# Antibody mutations against NADH-quinone oxidoreductase subunit C

The target is NADH-quinone oxidoreductase subunit C from Chloroflexota: MSDMETPLQAHLRAASRLLLQWSKETTTPEPNRVDVVIDATDLLAAVKAMQRANWGYLATITGIDLGVEAGEIELLYHFCSGAAVVTLRVRTPRDDPFVPSIYEIVPSVSFYERELIEMLGVTIVNTPNTQRLFLPDDWPAGVYPLRKDFKLEDAQTPGQGAGAGE

The starting antibody Fv, numbered sequentially along each chain: VH: EVQLQESGPGLVQPSQSLSITCTVSGFSLTQNGVHWVRQSPGKGLEWLGVIRLRGKTEYNAAFISRLSISKDNSKSQVFFKMNSLQTNDTAIYFCVRENLVTLSFDYWGQGTLVTVSA VL: DVLMTQTPLSLPVSLGDQASISCRSSQTLQKSKTNTMLEWYLQKPGQSPKLLIYKASNRASGVPDRFSGSGSGTDFTLKISRVEAADLGVYYCFQSLKYPHTFGGGTKLEIK

Folding the sequences together gives this model.
Amino acid sequence: MSDMETPLQAHLRAASRLLLQWSKETTTPEPNRVDVVIDATDLLAAVKAMQRANWGYLATITGIDLGVEAGEIELLYHFCSGAAVVTLRVRTPRDDPFVPSIYEIVPSVSFYERELIEMLGVTIVNTPNTQRLFLPDDWPAGVYPLRKDFKLEDAQTPGQGAGAGE
Amino acid sequence: EVQLQESGPGLVQPSQSLSITCTVSGFSLTQNGVHWVRQSPGKGLEWLGVIRLRGKTEYNAAFISRLSISKDNSKSQVFFKMNSLQTNDTAIYFCVRENLVTLSFDYWGQGTLVTVSA
Amino acid sequence: DVLMTQTPLSLPVSLGDQASISCRSSQTLQKSKTNTMLEWYLQKPGQSPKLLIYKASNRASGVPDRFSGSGSGTDFTLKISRVEAADLGVYYCFQSLKYPHTFGGGTKLEIK
């Protein structure tokens, strides 16, 4: 793998070139991975481009609360093709987080999008289903367990402390 | 069908407060932002402010000392309040939907004329 | 505040003519390489403004392909390839990158 571009590296480079027009930053965290930071308003175009190029498949969506000081939530759209992984990274303000749904392009994401809504409180614009998957029916509105400032006492019934917004 | 409809007082006396209600249908206030824009002969179109999905507001600095925007998601209503009106606040006031996919104003209310006259 | 300057203020045309309207911003409107926060609206007499173009060059739903937007950075153009009577009214450019969001002064498209 020293002097020649491997098929893996060529495949990753093809994805990087495809996404270059939307890239705010491209990094290579591992030899088999490319991360591309894109703006939320370019998400649909980037996902469509990956699908049209038939570059792998969307394996999962994950989310990270970057914290109160950073003030952002980051969503990670992981495309896989053999050993290659290309991740679209999208950041949204933590105090009013939203991104467009990609359901109309990749219908299999519905459960991933619902998980983001439930666990991080991200609005997924135009997603077809926002019903809960994991949390109990009496879980307080506005309390998101994967946020970095979450405390177990926040999961108490409404009216025991400062009210969660809805 | 997406609709926004403003309901306001029509005539307001100087120094009084203006309250306008924007009633929306065909979309959810939890999925779209609502902006306020006014149109006057002297200033043309002016952006006044926005209320976003979770209630965060941003106001034009020229109006921030006297403007308040709030909403009731369950009633599909957005409330616009502006204090200390003067005659140069005479304008048509619009509520406007922001499409959060395109970040553009894709639907406008019909507008309500507010005249500030002694 | 971002100043939005439209030219001309009035544009008399004959039906079937091509029309071109300019908008210049005092600051760049690029949010990213491909994401330009510039919109065009048409307000017909007695009506609310309607969206024509978003992100400098994307036609809104239902807008005929005779309308085209172009430009980046600070200089933007709206073209109408064949003016119809339904196109008469006032055209506004609008930036949504910086608070406060700001409109241009308008360009009135009218029959000469």

All structures here are computed, as is every judgment that a mutation strengthens, weakens or maintains binding; none is measured.

1. What do heavy-chain R52L and K56R do together in CDR-H2? Predicted affinity stays about the same, and the starting design remains the baseline. Leu52 largely gives up the packing of Arg52 against target Asp96. Arg56 keeps the salt bridge to target Asp95 and adds contact with Asp96, so the two changes may offset each other.

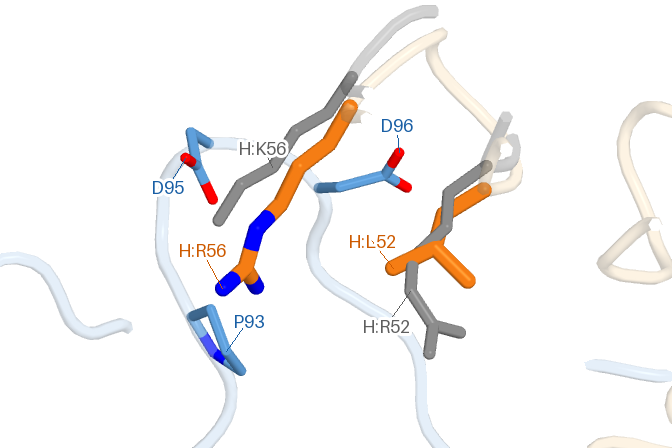
Heavy-chain R52L and K56R near target Asp95 and Asp96, with old side chains gray, new ones orange and target residues blue. Only one of the repeated predictions is pictured each time, with dashes for its possible hydrogen bonds; only those that persist from model to model count as bonds in the text.

2. How do light-chain S32N and T34N fare in CDR-L1? The calculation has no real preference, so neither is kept. Asn32 only grazes the target, while Asn34 trades packing on target Gln21 and Trp22 for a hydrogen bond to the Gln21 backbone. Light-chain Asn35 switches its hydrogen bond from target Asp39 to Asp42, suggesting a polar patch with interchangeable partners.

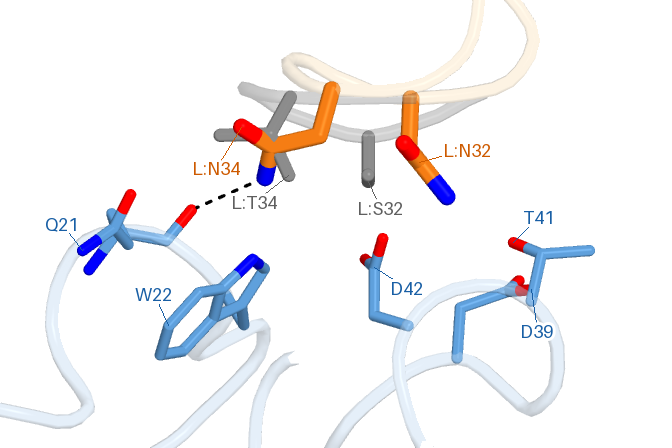
Light-chain S32N and T34N with target Gln21, Trp22, Asp39 and Asp42.

3. What follows from heavy-chain T30P in CDR-H1 with R54Y in CDR-H2? Predicted affinity decreases, and the baseline stands. Position 30 barely reaches target Thr123 either way. Tyr54 finds target Pro97 and the Gly121 backbone but loses the hydrogen bonds Arg54 made to Asp96 and Tyr144. That loss could explain the result, although proline may also constrain its loop.

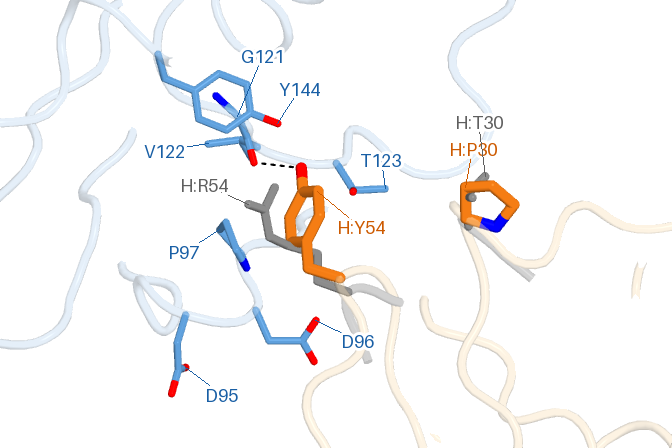
Heavy-chain T30P and R54Y with target Asp96, Pro97, Gly121, Thr123 and Tyr144.

4. Does light-chain T34Q alone make a difference? The candidate is level with the baseline in the prediction and is set aside. Glutamine packs against target Gln21 and Trp22 as threonine does, so this site seems to accept neutral polar side chains of different lengths.

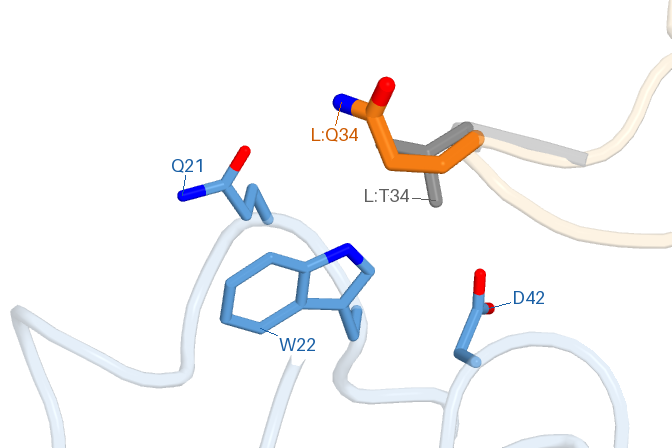
Light-chain T34Q beside target Gln21, Trp22 and Asp42.

5. What happens with heavy-chain G33R in CDR-H1? Predicted affinity increases greatly, and this candidate becomes the baseline. Glycine had no steady contact, whereas arginine forms a salt bridge with target Asp96 and packs on Phe98. Its long, positively charged side chain appears well suited to an acid lying beside an aromatic ring. Heavy-chain Gln31 also gains a hydrogen bond to the backbone of target Ile124.

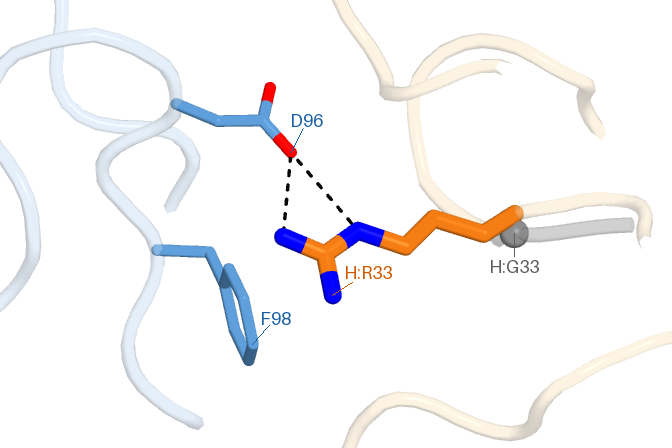
Heavy-chain G33R with target Asp96 and Phe98.

6. How does the calculation treat heavy-chain R52N combined with L100T in CDR-H3? The pair is strongly disfavored and is dropped. In the baseline, Arg52 forms a salt bridge with target Asp95 and packs on Asp96, while Leu100 lies against Phe98 and Val125. The candidate has no reliable modelled pose, so lost charge and lost hydrophobic bulk are only possible explanations.

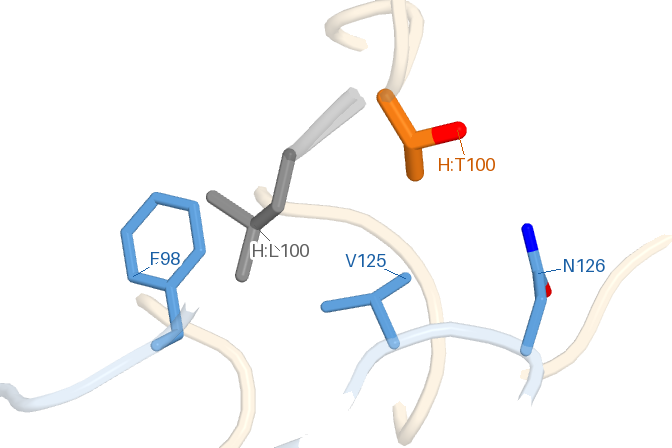
Heavy-chain L100T with target Phe98, Val125 and Asn126.

7. Where do heavy-chain R54S and light-chain T34D leave the design? It comes out far behind in the prediction, and the baseline is unchanged. Ser54 hydrogen-bonds at target Asp95 and Asp96 but loses the reach of arginine to Gly121 and Tyr144. Asp34 hydrogen-bonds to target Trp22 but gives up the bond from threonine to Asp42. Either the shorter side chain or the added negative charge near an acidic patch could be responsible.

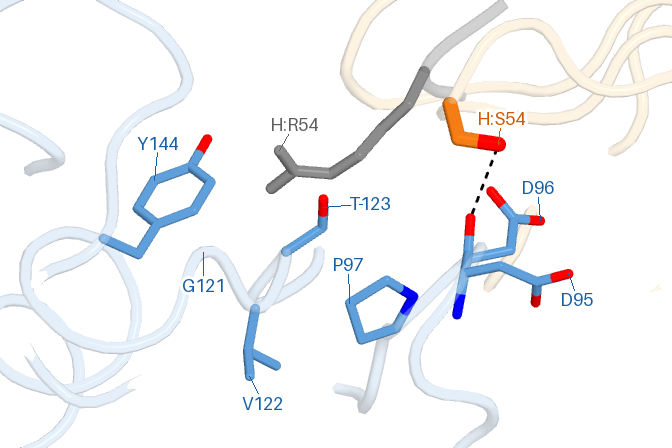
Heavy-chain R54S with target Asp95, Asp96, Gly121 and Tyr144.

8. What is the effect of heavy-chain L103S in CDR-H3? Predicted affinity decreases, so leucine stays. Leu103 packs against target Thr41 and Phe98, while serine only brushes Thr41. Since this is the sole mutation, it suggests that the site needs more nonpolar surface than serine offers.

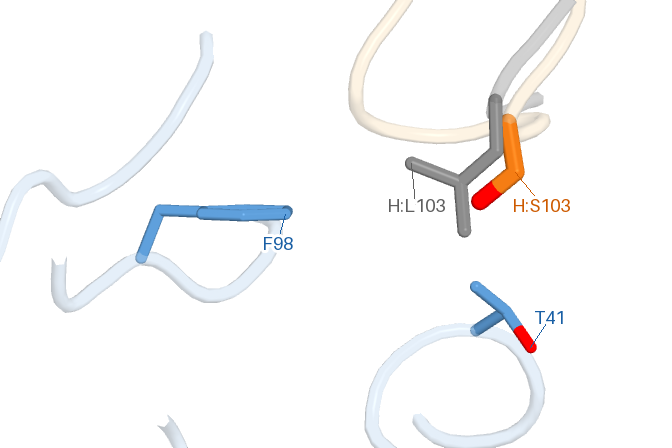
Heavy-chain L103S with target Thr41 and Phe98.

9. How do heavy-chain R52K and L53Y perform as a pair? The calculation disfavors them heavily, and the baseline holds. Lys52 still packs on target Asp96 but lacks the salt bridge to Asp95. Tyr53 extends the contacts of leucine to target Phe98 and Val125, while heavy-chain Leu103 and Val101 lose their packing on those respective residues. The ring may be displacing CDR-H3, though the pair cannot isolate that effect.

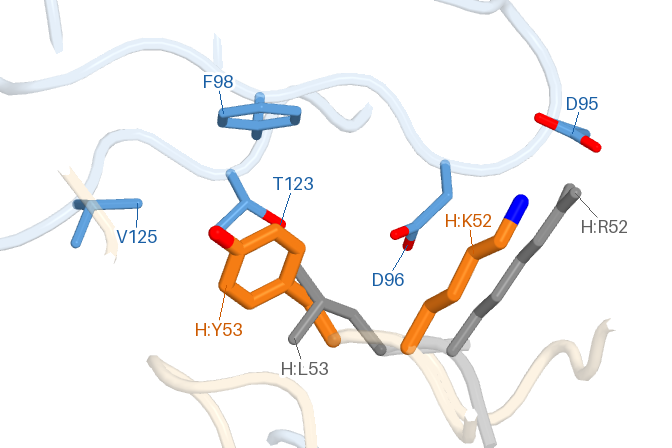
Heavy-chain R52K and L53Y with target Asp95, Asp96, Phe98, Thr123 and Val125.

10. What about heavy-chain T102D in CDR-H3 with light-chain L29V in CDR-L1? The candidate comes out ahead in the prediction, and both mutations enter the baseline. Neither original residue touches the target steadily; Asp102 just grazes Thr41, and Val29 remains out of contact. Elsewhere, heavy-chain Arg54 gains a salt bridge to target Asp96, and light-chain Ser32 replaces Lys31 as a partner of Asp39. Direct contacts do not explain the gain, which may reflect loop positioning.

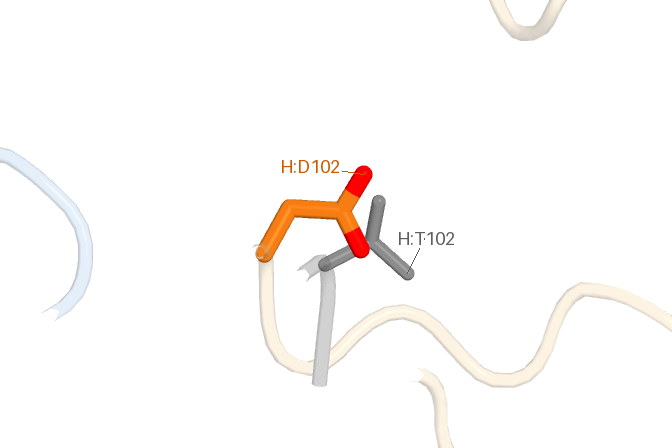
Heavy-chain T102D, with no target residue close enough to be drawn.

11. How does light-chain K33W compare with this baseline? It is disfavored by the calculation and is not kept. Lys33 hydrogen-bonds to the backbone of target Leu20 and Ser23 and packs on Gln21, whereas tryptophan makes only glancing contact with them. A flexible amine probably reaches those backbone carbonyls more easily than a rigid ring can.

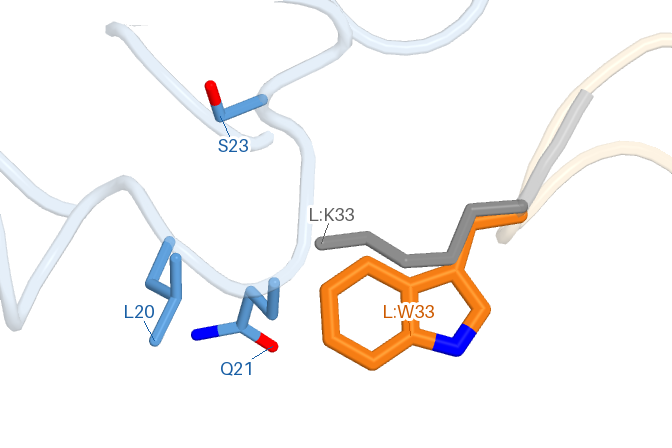
Light-chain K33W with target Leu20, Gln21 and Ser23.

12. What results from heavy-chain R54K with light-chain K31I? Predicted affinity is essentially unchanged, as is the baseline. Arg54 forms salt bridges with target Asp96 and Glu166 and also contacts Pro97 and Gly121; Lys54 shows just a hydrogen bond from its backbone to Asp96. Light-chain Lys31 has no steady contact by now, and isoleucine barely meets target Asp39. The arginine's extra contacts seem dispensable here.

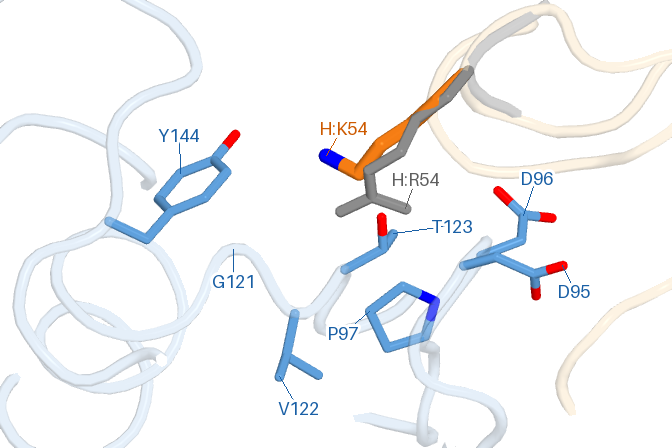
Heavy-chain R54K with target Asp96, Pro97, Gly121 and Tyr144.

13. What do heavy-chain D102Y and L103F bring to CDR-H3? The candidate falls behind in the prediction, and both are discarded. Tyr102 loses the faint contact of aspartate with target Thr41, while Phe103 packs on Thr41 and Phe98 as leucine does. The bonds from heavy-chain Arg54 to target Asp96 and from light-chain Ser32 to Asp39, both gained with candidate 10, disappear. An indirect shift of the loops is a plausible cause.

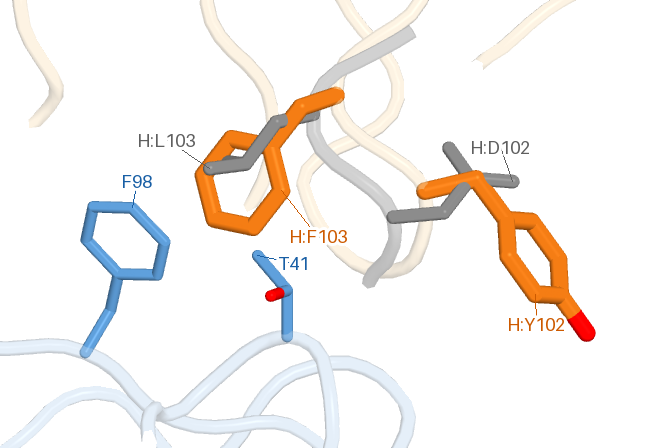
Heavy-chain D102Y and L103F with target Thr41 and Phe98.

14. What does heavy-chain R54K do on its own? The prediction is about even, so the baseline keeps arginine. Lysine gives up the salt bridges to target Asp96 and Glu166 but hydrogen-bonds to Tyr144 and the Gly121 backbone, with its own backbone bonding to Asp96. Either long, basic side chain appears to serve.

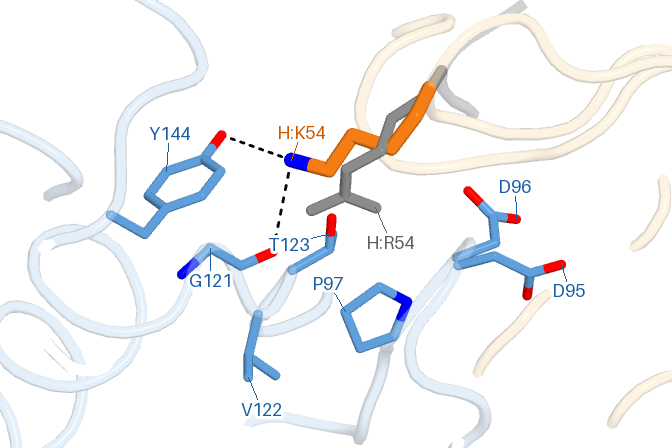
Heavy-chain R54K alone, with target Asp96, Gly121 and Tyr144.

15. And if heavy-chain R52K accompanies R54K? Predicted affinity increases, and both mutations join the baseline. Lys52 packs on target Asp96 as arginine did, Lys54 exchanges the arginine's salt bridges for hydrogen bonds to Asp96 and Tyr144, and heavy-chain Lys56 regains packing on Asp95. Comparison with candidate 14 credits R52K in this setting, although the contacts do not clearly show why. It also makes Tyr53 the likelier problem in candidate 9, with the caveat that the baselines differ.

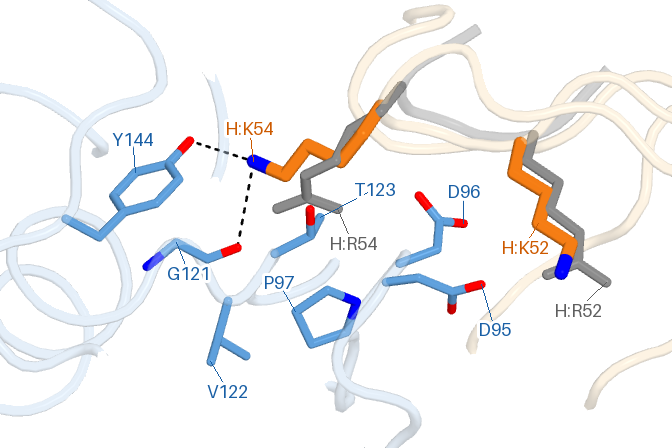
Heavy-chain R52K and R54K with target Asp95, Asp96 and Tyr144.

16. How does the design respond to heavy-chain L100E with light-chain N35Y? Predicted affinity decreases sharply, and the baseline is retained. Glu100 touches target Val125 and hydrogen-bonds to Asn126 but abandons the packing of leucine on Phe98. Tyr35 still packs on target Thr41 but loses the hydrogen bonds of asparagine to Asp39 and Asp42. A charge beside a hydrophobic patch and a bulky ring in a polar site could each contribute.

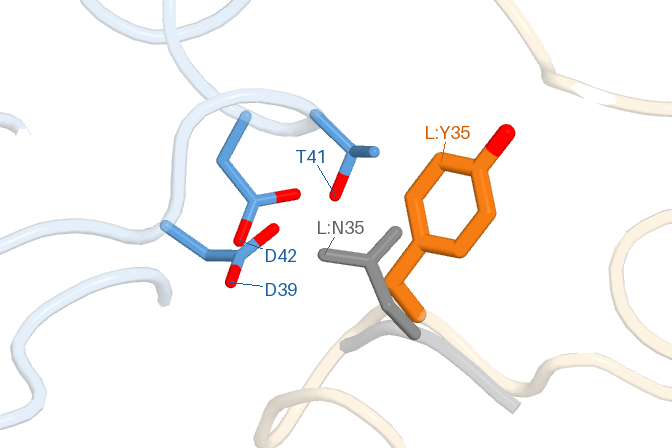
Light-chain N35Y with target Asp39, Thr41 and Asp42.

Candidate 15 is the best design overall, far ahead of the start in the prediction and with a confidently modelled interface. It carries heavy-chain G33R, R52K, R54K and T102D, plus light-chain L29V.

Its sequence is: VH: EVQLQESGPGLVQPSQSLSITCTVSGFSLTQNRVHWVRQSPGKGLEWLGVIKLKGKTEYNAAFISRLSISKDNSKSQVFFKMNSLQTNDTAIYFCVRENLVDLSFDYWGQGTLVTVSA VL: DVLMTQTPLSLPVSLGDQASISCRSSQTVQKSKTNTMLEWYLQKPGQSPKLLIYKASNRASGVPDRFSGSGSGTDFTLKISRVEAADLGVYYCFQSLKYPHTFGGGTKLEIK

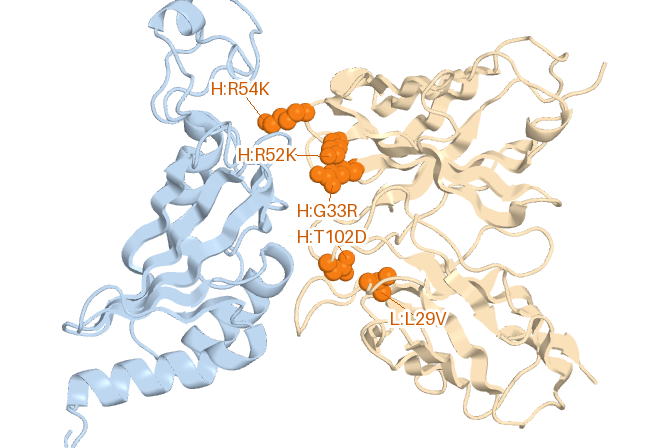
The final complex, with the target pale blue, the binder pale orange and side chains that differ from the start as orange spheres.

What does this target want from a binder? Around target Asp95 and Asp96, the predictions favor long, basic side chains: above all Arg at heavy-chain 33, then Lys at 52 and 54, alongside the original Lys56. Over target Phe98, Pro100, Thr123 and Val125, they favor keeping aliphatic heavy-chain Leu53, Leu100, Val101 and Leu103. Heavy-chain Asp102 and light-chain Val29 are favored as a pair, despite scant contact. In the light chain, the favored arrangement has Lys33 reaching the backbone of target Leu20, and neutral polar residues at 32, 34 and 35 facing Trp22, Asp39, Thr41 and Asp42.

The calculations argue against Ser at heavy-chain 103 and Trp at light-chain 33, each tested alone. From combined mutations, they more tentatively discourage Asn at heavy-chain 52, Ser or Tyr at 54, polar residues at 100, and aromatic rings at 53, 102 and 103, as well as Asp at light-chain 34 and Tyr at 35.